How can an antibody grip a surface where exposed tryptophan, leucine and proline side chains sit among polar groups? It must cover the greasy parts without stranding hydrogen-bonding groups away from water. The target here is a DUF1918 domain-containing protein from Kocuria.

Target: MTAPSPTTAPARWILGLSRVAPGDRIEVWEHRKLRCTGTVSQVAPHLGVLWLLEDRTGIPRLATLRDHRLRRCPLRPAA

Starting antibody Fv: VH: QVQLQQSGPDVVRPGVSVKISCKGSGYIFKFMIMHWVKQSHAKSLEWIGVIAVLIDKIKYNQKFKGKAAITVDKSSSTAYLELARLTSEDSAIYYCASDTPFSSREYWGQGTSVTVSS VL: DIVLTQSPATLSVTPGDSVSLSCRASQTVYSNLHWYQQKSHESPRLLIKYASILMSGIPSRFSGSGSGTDFTLSINSVETEDFGMYFCQQTSGSTITFGAGTKLELK

Co-folded model of the target and the binder:
């Protein structure tokens, strides 16, 4: 008897920036709180930092692996 | 129009230090990620290090630790590279380079020639 | 350090030829591979970022491809202003490194 397992895709937490590219959609978390979401504009993997543009405001924000937890946004269905 | 203007050439004796400047204009300096790059005559490019100006976070190529020091003066929008105890192996052209989160371009200074002459 | 090996060291061509320049990384750099052009007595100029993103103001005859360890810069129909040095650069590792370059010269 096979019961469906609850299927929650693992969180796509970003542990290093080498796979992050401009255009990627990310969430910036502070502790257990989502601080913002946005689109990556520039990545410096060797520094552990990136620039993103916040959704809705377009304001640039610098995020670091030291100070933040970063997660890829879930894919959105086509409209 | 973003510009990076570097200080002029230096000819110096072995054992002294030099300090190269790189003045940014045409963009908000604190948003820059600024690199320094060495190009020896007839050699490929070597990365020296980088500063994320907003947070004063610096990283060096291990090869240049103890040789190079990167600093910034935010009030004058100027980055500096200091090279210590120069030898003939330090003779090269030194570039600053940066891009910005609002631009699809990368910007390079014109280069600063350092010649260590005995 | 991640070593970038460029080949060939020199390409001698006639304007109008199409060419491909190779850059091979000693370990994966994912898509963190960038291409620069440097003409005599000039600063390097970024042509391609993240393997395939053409920079603003760069002619469309330039293109980049590859990921992981094997990357190619292509120039369709070389023009006389294209002669010079071409470098690849990776930003994936803790130390940024450059290839030794490919010289593109008139045959």
């Amino acid at each position: 008897m096979t019961a469906p397992s609850p299927t929650t895709a693992p969180a796509r937490w970003i542990l290093g920036l080498s796979r992050v590219a401009p255009g990627d959609r990310i969430e910036v978390w502070e502790h257990r709180k989502l601080r913002c979401t946005g689109t990556v504009s520039q990545v410096a993997p060797h520094l552990g930092v990136l620039w993103l543009l916040e959704d809705r405001t377009g304001i640039p924000r610098l995020a670091t692996l030291r100070d933040h937890r970063l997660r890829r946004c879930p894919l959105r269905p086509a409209a | 129009q973003v510009q990076l203007q570097q200080s002029g050439p230096d000819v110096v004796r072995p054992g002294v230090s030099v300090k190269i400047s790189c003045k940014g204009s045409g963009y908000i300096f604190k948003f820059m990620i600024m690199h320094w790059v060495k190009q020896s005559h007839a050699k490929s490019l070597e990365w020296i290090g980088v500063i994320a100006v907003l947070i004063d976070k610096i990283k060096y190529n291990q090869k240049f630790k103890g040789k190079a020091a990167i600093t910034v003066d935010k009030s004058s929008s100027t980055a500096y590279l200091e090279l210590a105890r120069l030898t003939s192996e330090d003779s090269a052209i030194y570039y600053c380079a940066s891009d910005t989160p609002f631009s699809s371009r990368e910007y390079w200074g014109q280069g600063t020639s350092v010649t260590v002459s005995s | 350090d991640i070593v970038l090996t460029q080949s060939p060291a020199t390409l001698s061509v006639t304007p109008g030829d199409s060419v491909s320049l190779s850059c091979r990384a000693s370990q994966t750099v994912y898509s963190n591979l960038h291409w620069y052009q440097q003409k005599s007595h000039e600063s390097p100029r970024l042509l391609i970022k993240y393997a395939s993103i053409l920079m603003s103001g760069i002619p469309s005859r330039f293109s980049g491809s590859g990921s992981g360890t094997d990357f190619t810069l292509s120039i369709n129909s070389v023009e006389t202003e294209d002669f010079g040095m071409y470098f690849c650069q990776q930003t994936s590792g803790s130390t940024i490194t450059f290839g030794a370059g490919t010289k593109l010269e008139l045959k």

Every structure and outcome below is a computer prediction, with nothing measured in a lab. HC and LC mark the binder's heavy and light chains, and unmarked residues are the target's. Numbering is sequential along each chain. Each round mutates the template, the best design so far.

## Round 1

HC Ile33 grazes the patch around Trp51, and HC Val50 rests on Leu47. Is histidine in place of both an upgrade or a downgrade?

A large predicted downgrade, with no reliable bound arrangement. Polar rings may suit this greasy patch poorly.

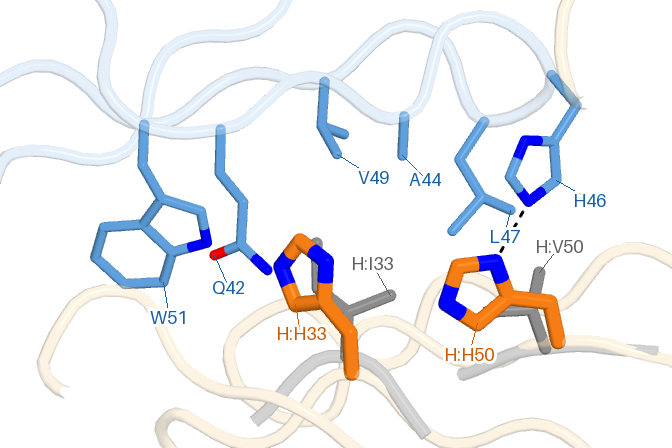
Histidines in place of HC Ile33 and HC Val50 near Leu47 and Trp51, with old side chains gray, new ones orange and target residues blue. Throughout, dashed lines are the polar contacts of just the one model drawn; only those that persist from model to model count as bonds in the text.

## Round 2

HC Phe31 touches Trp51, while HC Ile33 and HC Ile58 make only glancing contacts. How does isoleucine in place of HC Phe31 fare, with valines replacing the other two?

Worse, in the prediction. HC Ile31 still meets Trp51, but HC Val33 only brushes Leu47, HC Val58 has no steady partner, and some His46 contacts disappear. Smaller side chains probably fill the interface less well.

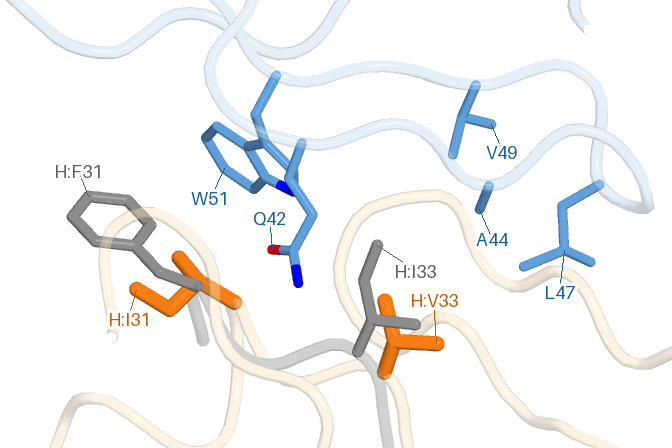
Valine in place of HC Ile33 and isoleucine in place of HC Phe31, near Leu47 and Trp51.

## Round 3

Does the antibody bind better with leucine in place of HC Ile55, which lies against Leu62?

No, predicted binding is worse. Leucine also touches Leu62, so the contacts leave this unexplained.

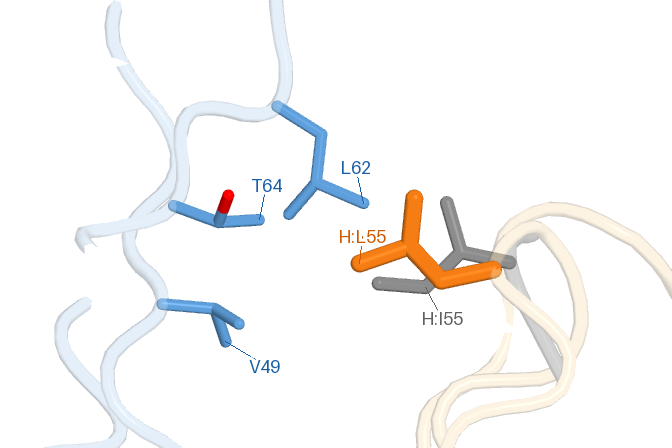
Leucine in place of HC Ile55, near Val49, Leu62 and Thr64.

## Round 4

LC Tyr30 covers Ser18 and Arg19, LC Gly93 skims His46, and LC Ile96 leans on it. Do aspartate, methionine and tyrosine in their respective places enhance or reduce affinity?

They sharply reduce predicted affinity, and no convincing complex forms. Lost aromatic cover or crowding at His46 could be responsible.

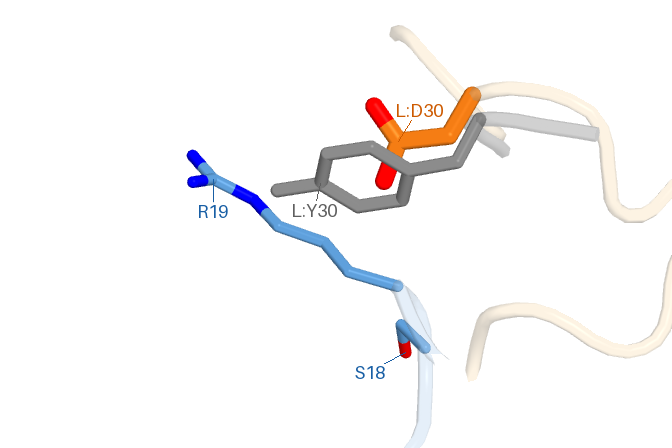
Aspartate in place of LC Tyr30, overlaid on the template's pose near Ser18 and Arg19.

## Round 5

Is tyrosine in place of HC Phe31, a partner of Trp51, worth synthesizing for tighter binding?

Probably not, as computed binding looks unchanged. Tyrosine keeps Trp51 and also reaches Pro60, which apparently adds little.

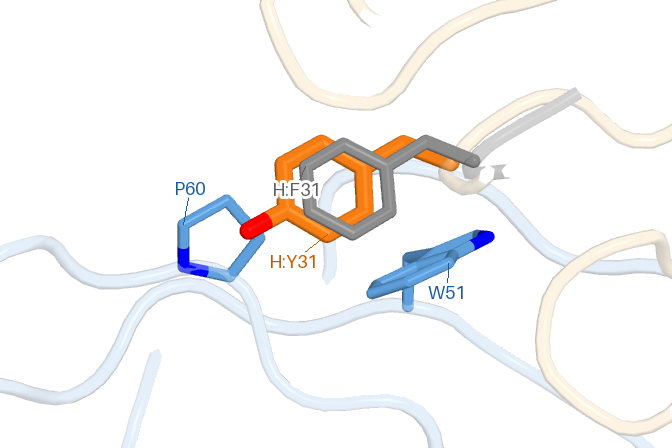
Tyrosine in place of HC Phe31, near Trp51 and Pro60.

## Round 6

In the still unaltered template, HC Phe31 meets Trp51, HC Ile33 grazes the surrounding patch, and HC Leu54 touches Trp51 and Leu62. Are tyrosine, phenylalanine and glutamine in their respective places an upgrade or a downgrade?

A predicted upgrade, and all three enter the template. HC Phe33 nestles against Gln42, Ala44, Val49, Trp51 and Leu62. HC Tyr31 reaches Pro60 and hydrogen-bonds through its backbone to Trp51, while HC Gln54 keeps leucine's partners. Fuller packing by phenylalanine plausibly outweighs some lost His46 contacts, though its effect is not isolated.

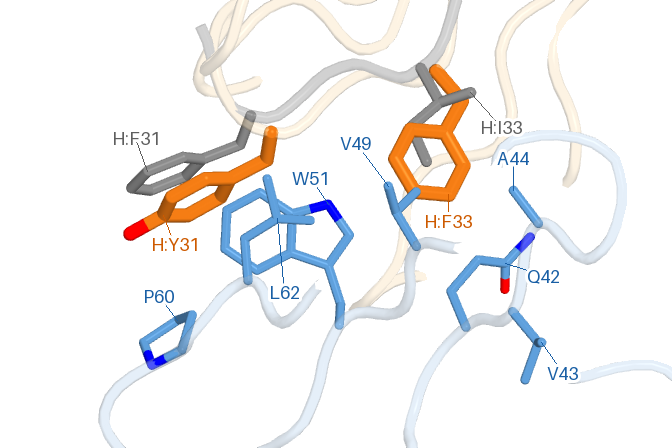
Phenylalanine in place of HC Ile33 and tyrosine in place of HC Phe31, near Gln42, Val49, Trp51 and Pro60.

## Round 7

HC Val50 contacts Leu47, HC Ile55 contacts Leu62, and LC Asn32 hydrogen-bonds to the Ser18 backbone. How do glutamate, serine and aspartate fare in their respective places?

Far worse, with no dependable docking predicted. Burying charge and removing greasy contacts are likely costs.

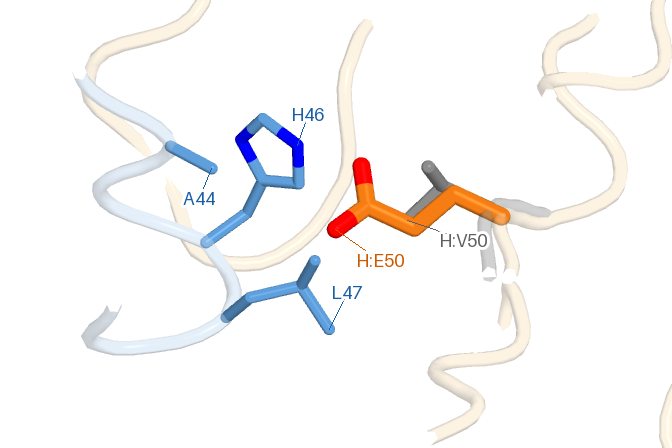
Glutamate in place of HC Val50, overlaid on the template's pose near His46 and Leu47.

## Round 8

Is binding better with glutamate in place of HC Asp99, which sits against Gln42?

No, it is modelled as about the same. Glutamate adds a hydrogen bond to Gln42, perhaps offset by the cost of ordering a longer side chain.

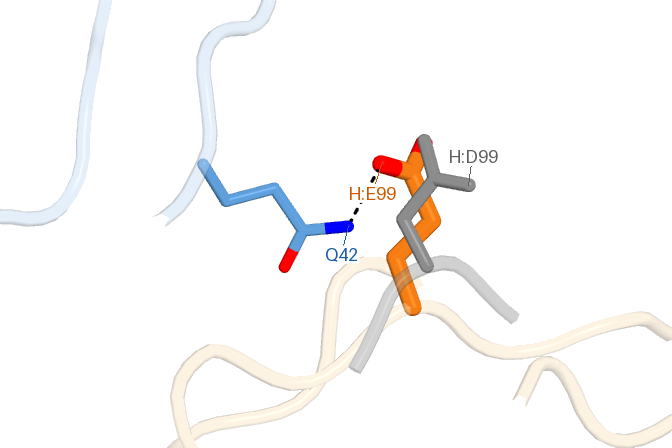
Glutamate in place of HC Asp99, beside Gln42.

## Round 9

HC Phe33 covers the Trp51 patch, HC Lys57 holds Leu47 by packing and a hydrogen bond, and HC Pro101 meets Ser41, Gln42 and Trp51. Do leucine, valine and glutamate in their respective places enhance or reduce affinity?

They reduce predicted affinity. HC Leu33 settles on Leu47 instead, HC Val57 makes only faint contact, and HC Glu101 touches Trp51 and Pro60 but loses the Ser41 hydrogen bond. Any of these changes could contribute.

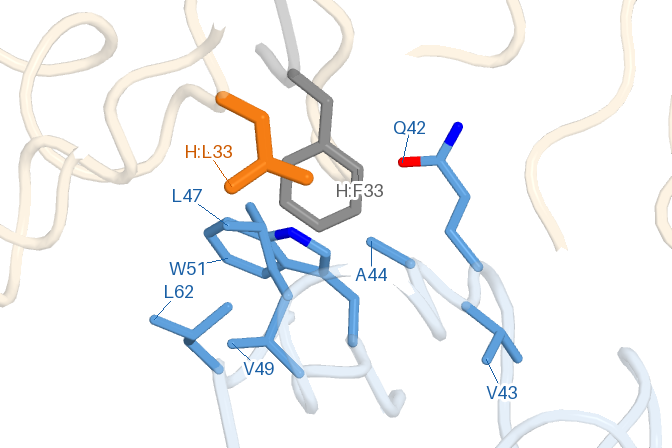
Leucine in place of HC Phe33, near Gln42, Leu47 and Trp51.

## Round 10

LC Ser92 hydrogen-bonds to Ser18 through backbone and side chain. Is alanine in its place worth making for tighter binding?

Probably not, since predicted binding holds level. Alanine scarcely reaches Ser18, while HC Phe33 picks up Val43. The serine's bonds seem dispensable.

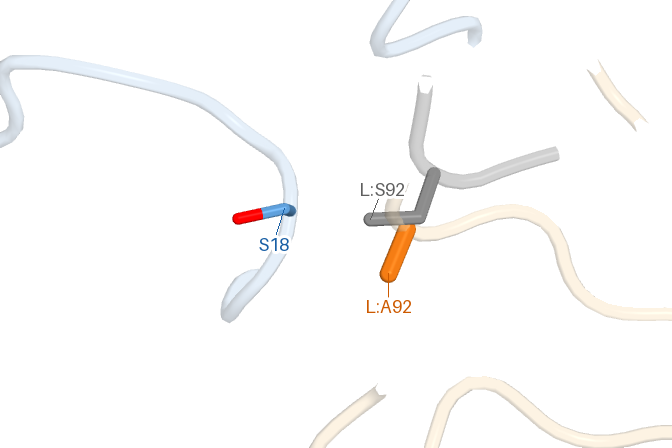
Alanine in place of LC Ser92, beside Ser18.

## Round 11

HC Gln54 lies against Trp51 and Leu62. Is leucine in its place an upgrade or a downgrade?

A computed upgrade, so leucine returns to the template. It keeps the same partners, which probably suit it better than they suit a long polar amide. Elsewhere, HC Phe33 reaches Leu50, and the backbones of HC Thr100 and HC Ser103 hydrogen-bond to Gln42.

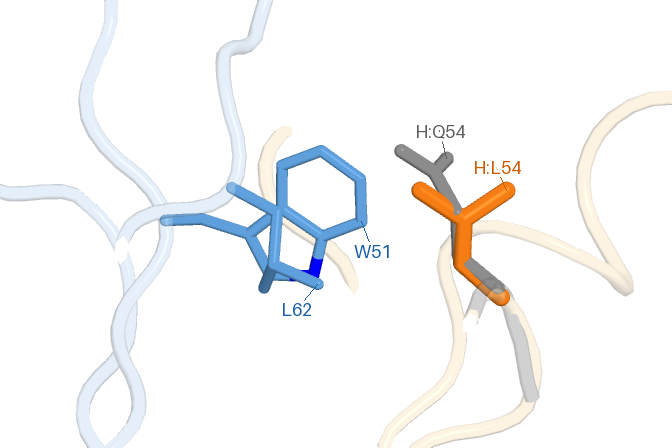
Leucine in place of HC Gln54, near Trp51 and Leu62.

## Round 12

HC Asp99 touches Gln42, LC Tyr50 covers Ala21 and Pro22, and LC Thr91 brushes Pro45 and His46. How do tyrosine, phenylalanine and glutamine fare in their respective places?

They are predicted to fare worse. HC Tyr99 keeps Gln42, LC Phe50 adds Val43, and LC Gln91 presses on Pro45. However, HC Ser103 loses its bond to Gln42, possibly through crowding.

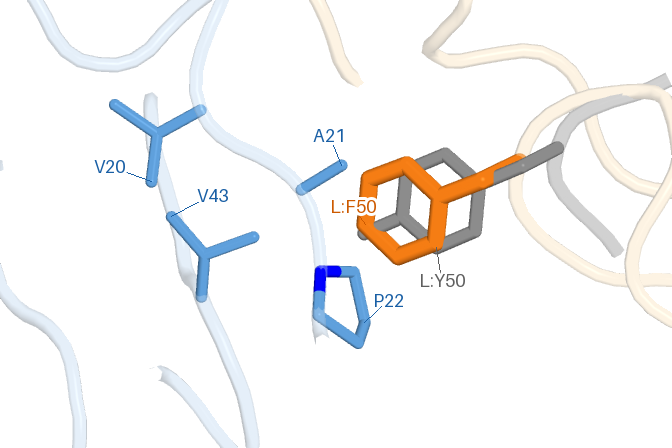
Phenylalanine in place of LC Tyr50, near Ala21, Pro22 and Val43.

## Round 13

LC Asn32 hydrogen-bonds to the Ser18 backbone. Is binding better with aspartate in its place?

No, it is expected to be worse. A salt bridge to Arg19 replaces that bond, and LC Tyr30 slips off Ser18. Asparagine's amide can donate a hydrogen bond and aspartate cannot, which may matter more than pairing charges.

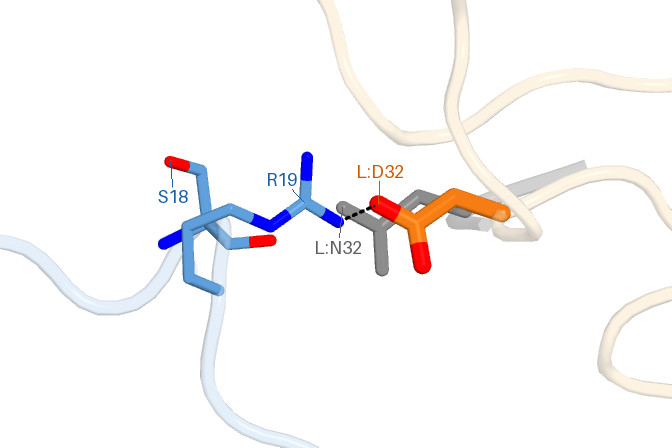
Aspartate in place of LC Asn32, near Ser18 and Arg19.

## Round 14

HC Leu54 meets Trp51 and Leu62, LC Asn32 bonds to Ser18, and LC Thr91 skims Pro45 and His46. Does phenylalanine in place of HC Leu54, with leucines at both LC positions, enhance or reduce affinity?

It greatly reduces modelled affinity. HC Phe54 retains only Leu62, LC Leu32 touches Ser18 and Pro45 without the hydrogen bond, and LC Leu91 stays marginal. Added bulk may disturb the fit, since HC Phe33 also loses Gln42 and Leu50.

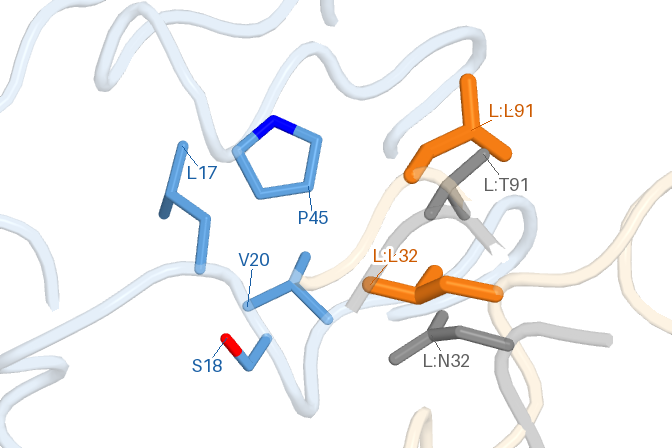
Leucines in place of LC Asn32 and LC Thr91, near Ser18 and Pro45.

## Round 15

HC His35 only grazes His46. Is asparagine in its place worth synthesizing for a tighter grip?

Probably not, as predicted binding is similar. Asparagine makes no lasting target contact, and the histidine evidently contributes little in this template.

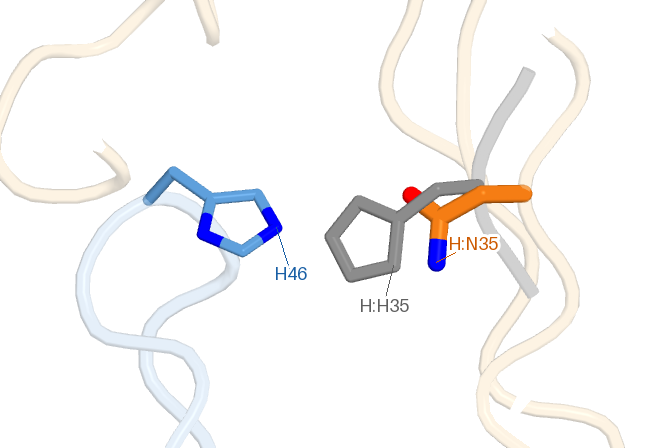
Asparagine in place of HC His35, near His46.

## Round 16

HC Lys59 rests on Leu47, and LC Asn32 bonds to Ser18. Are asparagine in place of HC Lys59 and tryptophan in place of LC Asn32 an upgrade or a downgrade?

A large predicted downgrade. HC Asn59 bonds to the His46 backbone, and LC Trp32 keeps the Ser18 bond while reaching Val43 and Pro45. Yet HC Tyr31 and HC Thr100 lose their backbone bonds to Trp51 and Gln42, suggesting that the new contacts shift the antibody out of position.

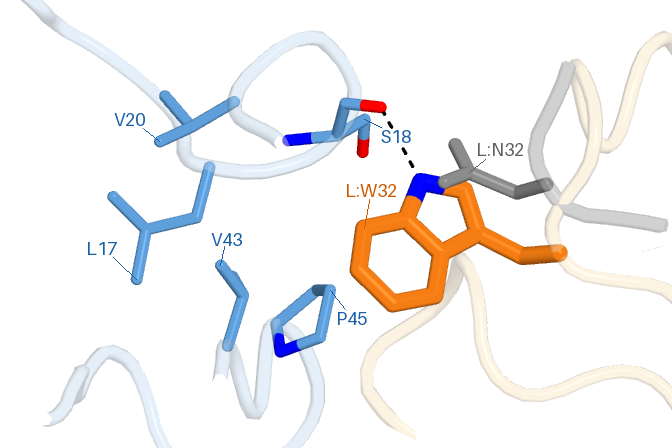
Tryptophan in place of LC Asn32, near Ser18, Val43 and Pro45.

## Round 17

HC Leu54 touches Trp51 and Leu62, and HC Asp99 touches Gln42. How do threonine in place of HC Leu54 and serine in place of HC Asp99 fare?

Better, by prediction, and both are kept. HC Thr54 contacts only Leu62, HC Ser99 hydrogen-bonds to Gln42, and the HC Pro101 backbone bonds to Ser41. A small, neutral serine may let its loop sit closer, but neither mutation is tested alone.

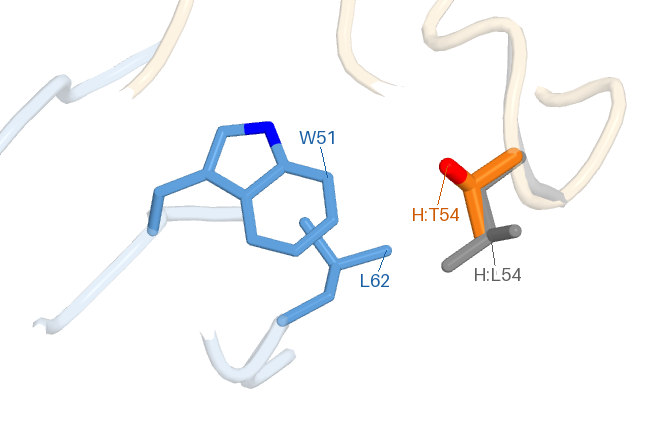
Threonine in place of HC Leu54, near Trp51 and Leu62.

## The resulting design

Round 17 gives the overall best design, with a confidently modelled interface and far better predicted binding than the start. It carries HC Tyr31, HC Phe33, HC Thr54 and HC Ser99.

Final sequence: VH: QVQLQQSGPDVVRPGVSVKISCKGSGYIFKYMFMHWVKQSHAKSLEWIGVIAVTIDKIKYNQKFKGKAAITVDKSSSTAYLELARLTSEDSAIYYCASSTPFSSREYWGQGTSVTVSS VL: DIVLTQSPATLSVTPGDSVSLSCRASQTVYSNLHWYQQKSHESPRLLIKYASILMSGIPSRFSGSGSGTDFTLSINSVETEDFGMYFCQQTSGSTITFGAGTKLELK

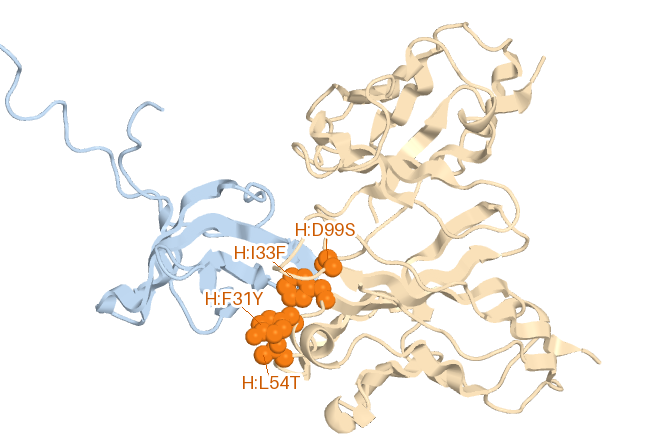
The whole final complex, with the target pale blue, the binder pale orange and side chains that differ from the start as orange spheres.

What does this target want from a binder? The predictions favor aromatic cover around Trp51, with phenylalanine at HC 33 and tyrosine or phenylalanine at HC 31. Beside Leu62, they favor isoleucine at HC 55 and either leucine at HC 54 or threonine paired with HC Ser99. That serine and the adjoining loop backbone supply hydrogen bonds to Gln42 and Ser41. HC Val50 and HC Lys57 hold Leu47, while LC Asn32 offers the Ser18 backbone a compact, neutral partner.

The predictions disfavor aspartate at LC 32, leucine at HC 55 and glutamine at HC 54. Combined mutations also argue, less certainly, against bulk at LC 32, polar or charged residues at HC 50 and smaller side chains at HC 33. An extra contact is no guarantee of a predicted gain, especially when existing backbone hydrogen bonds are lost.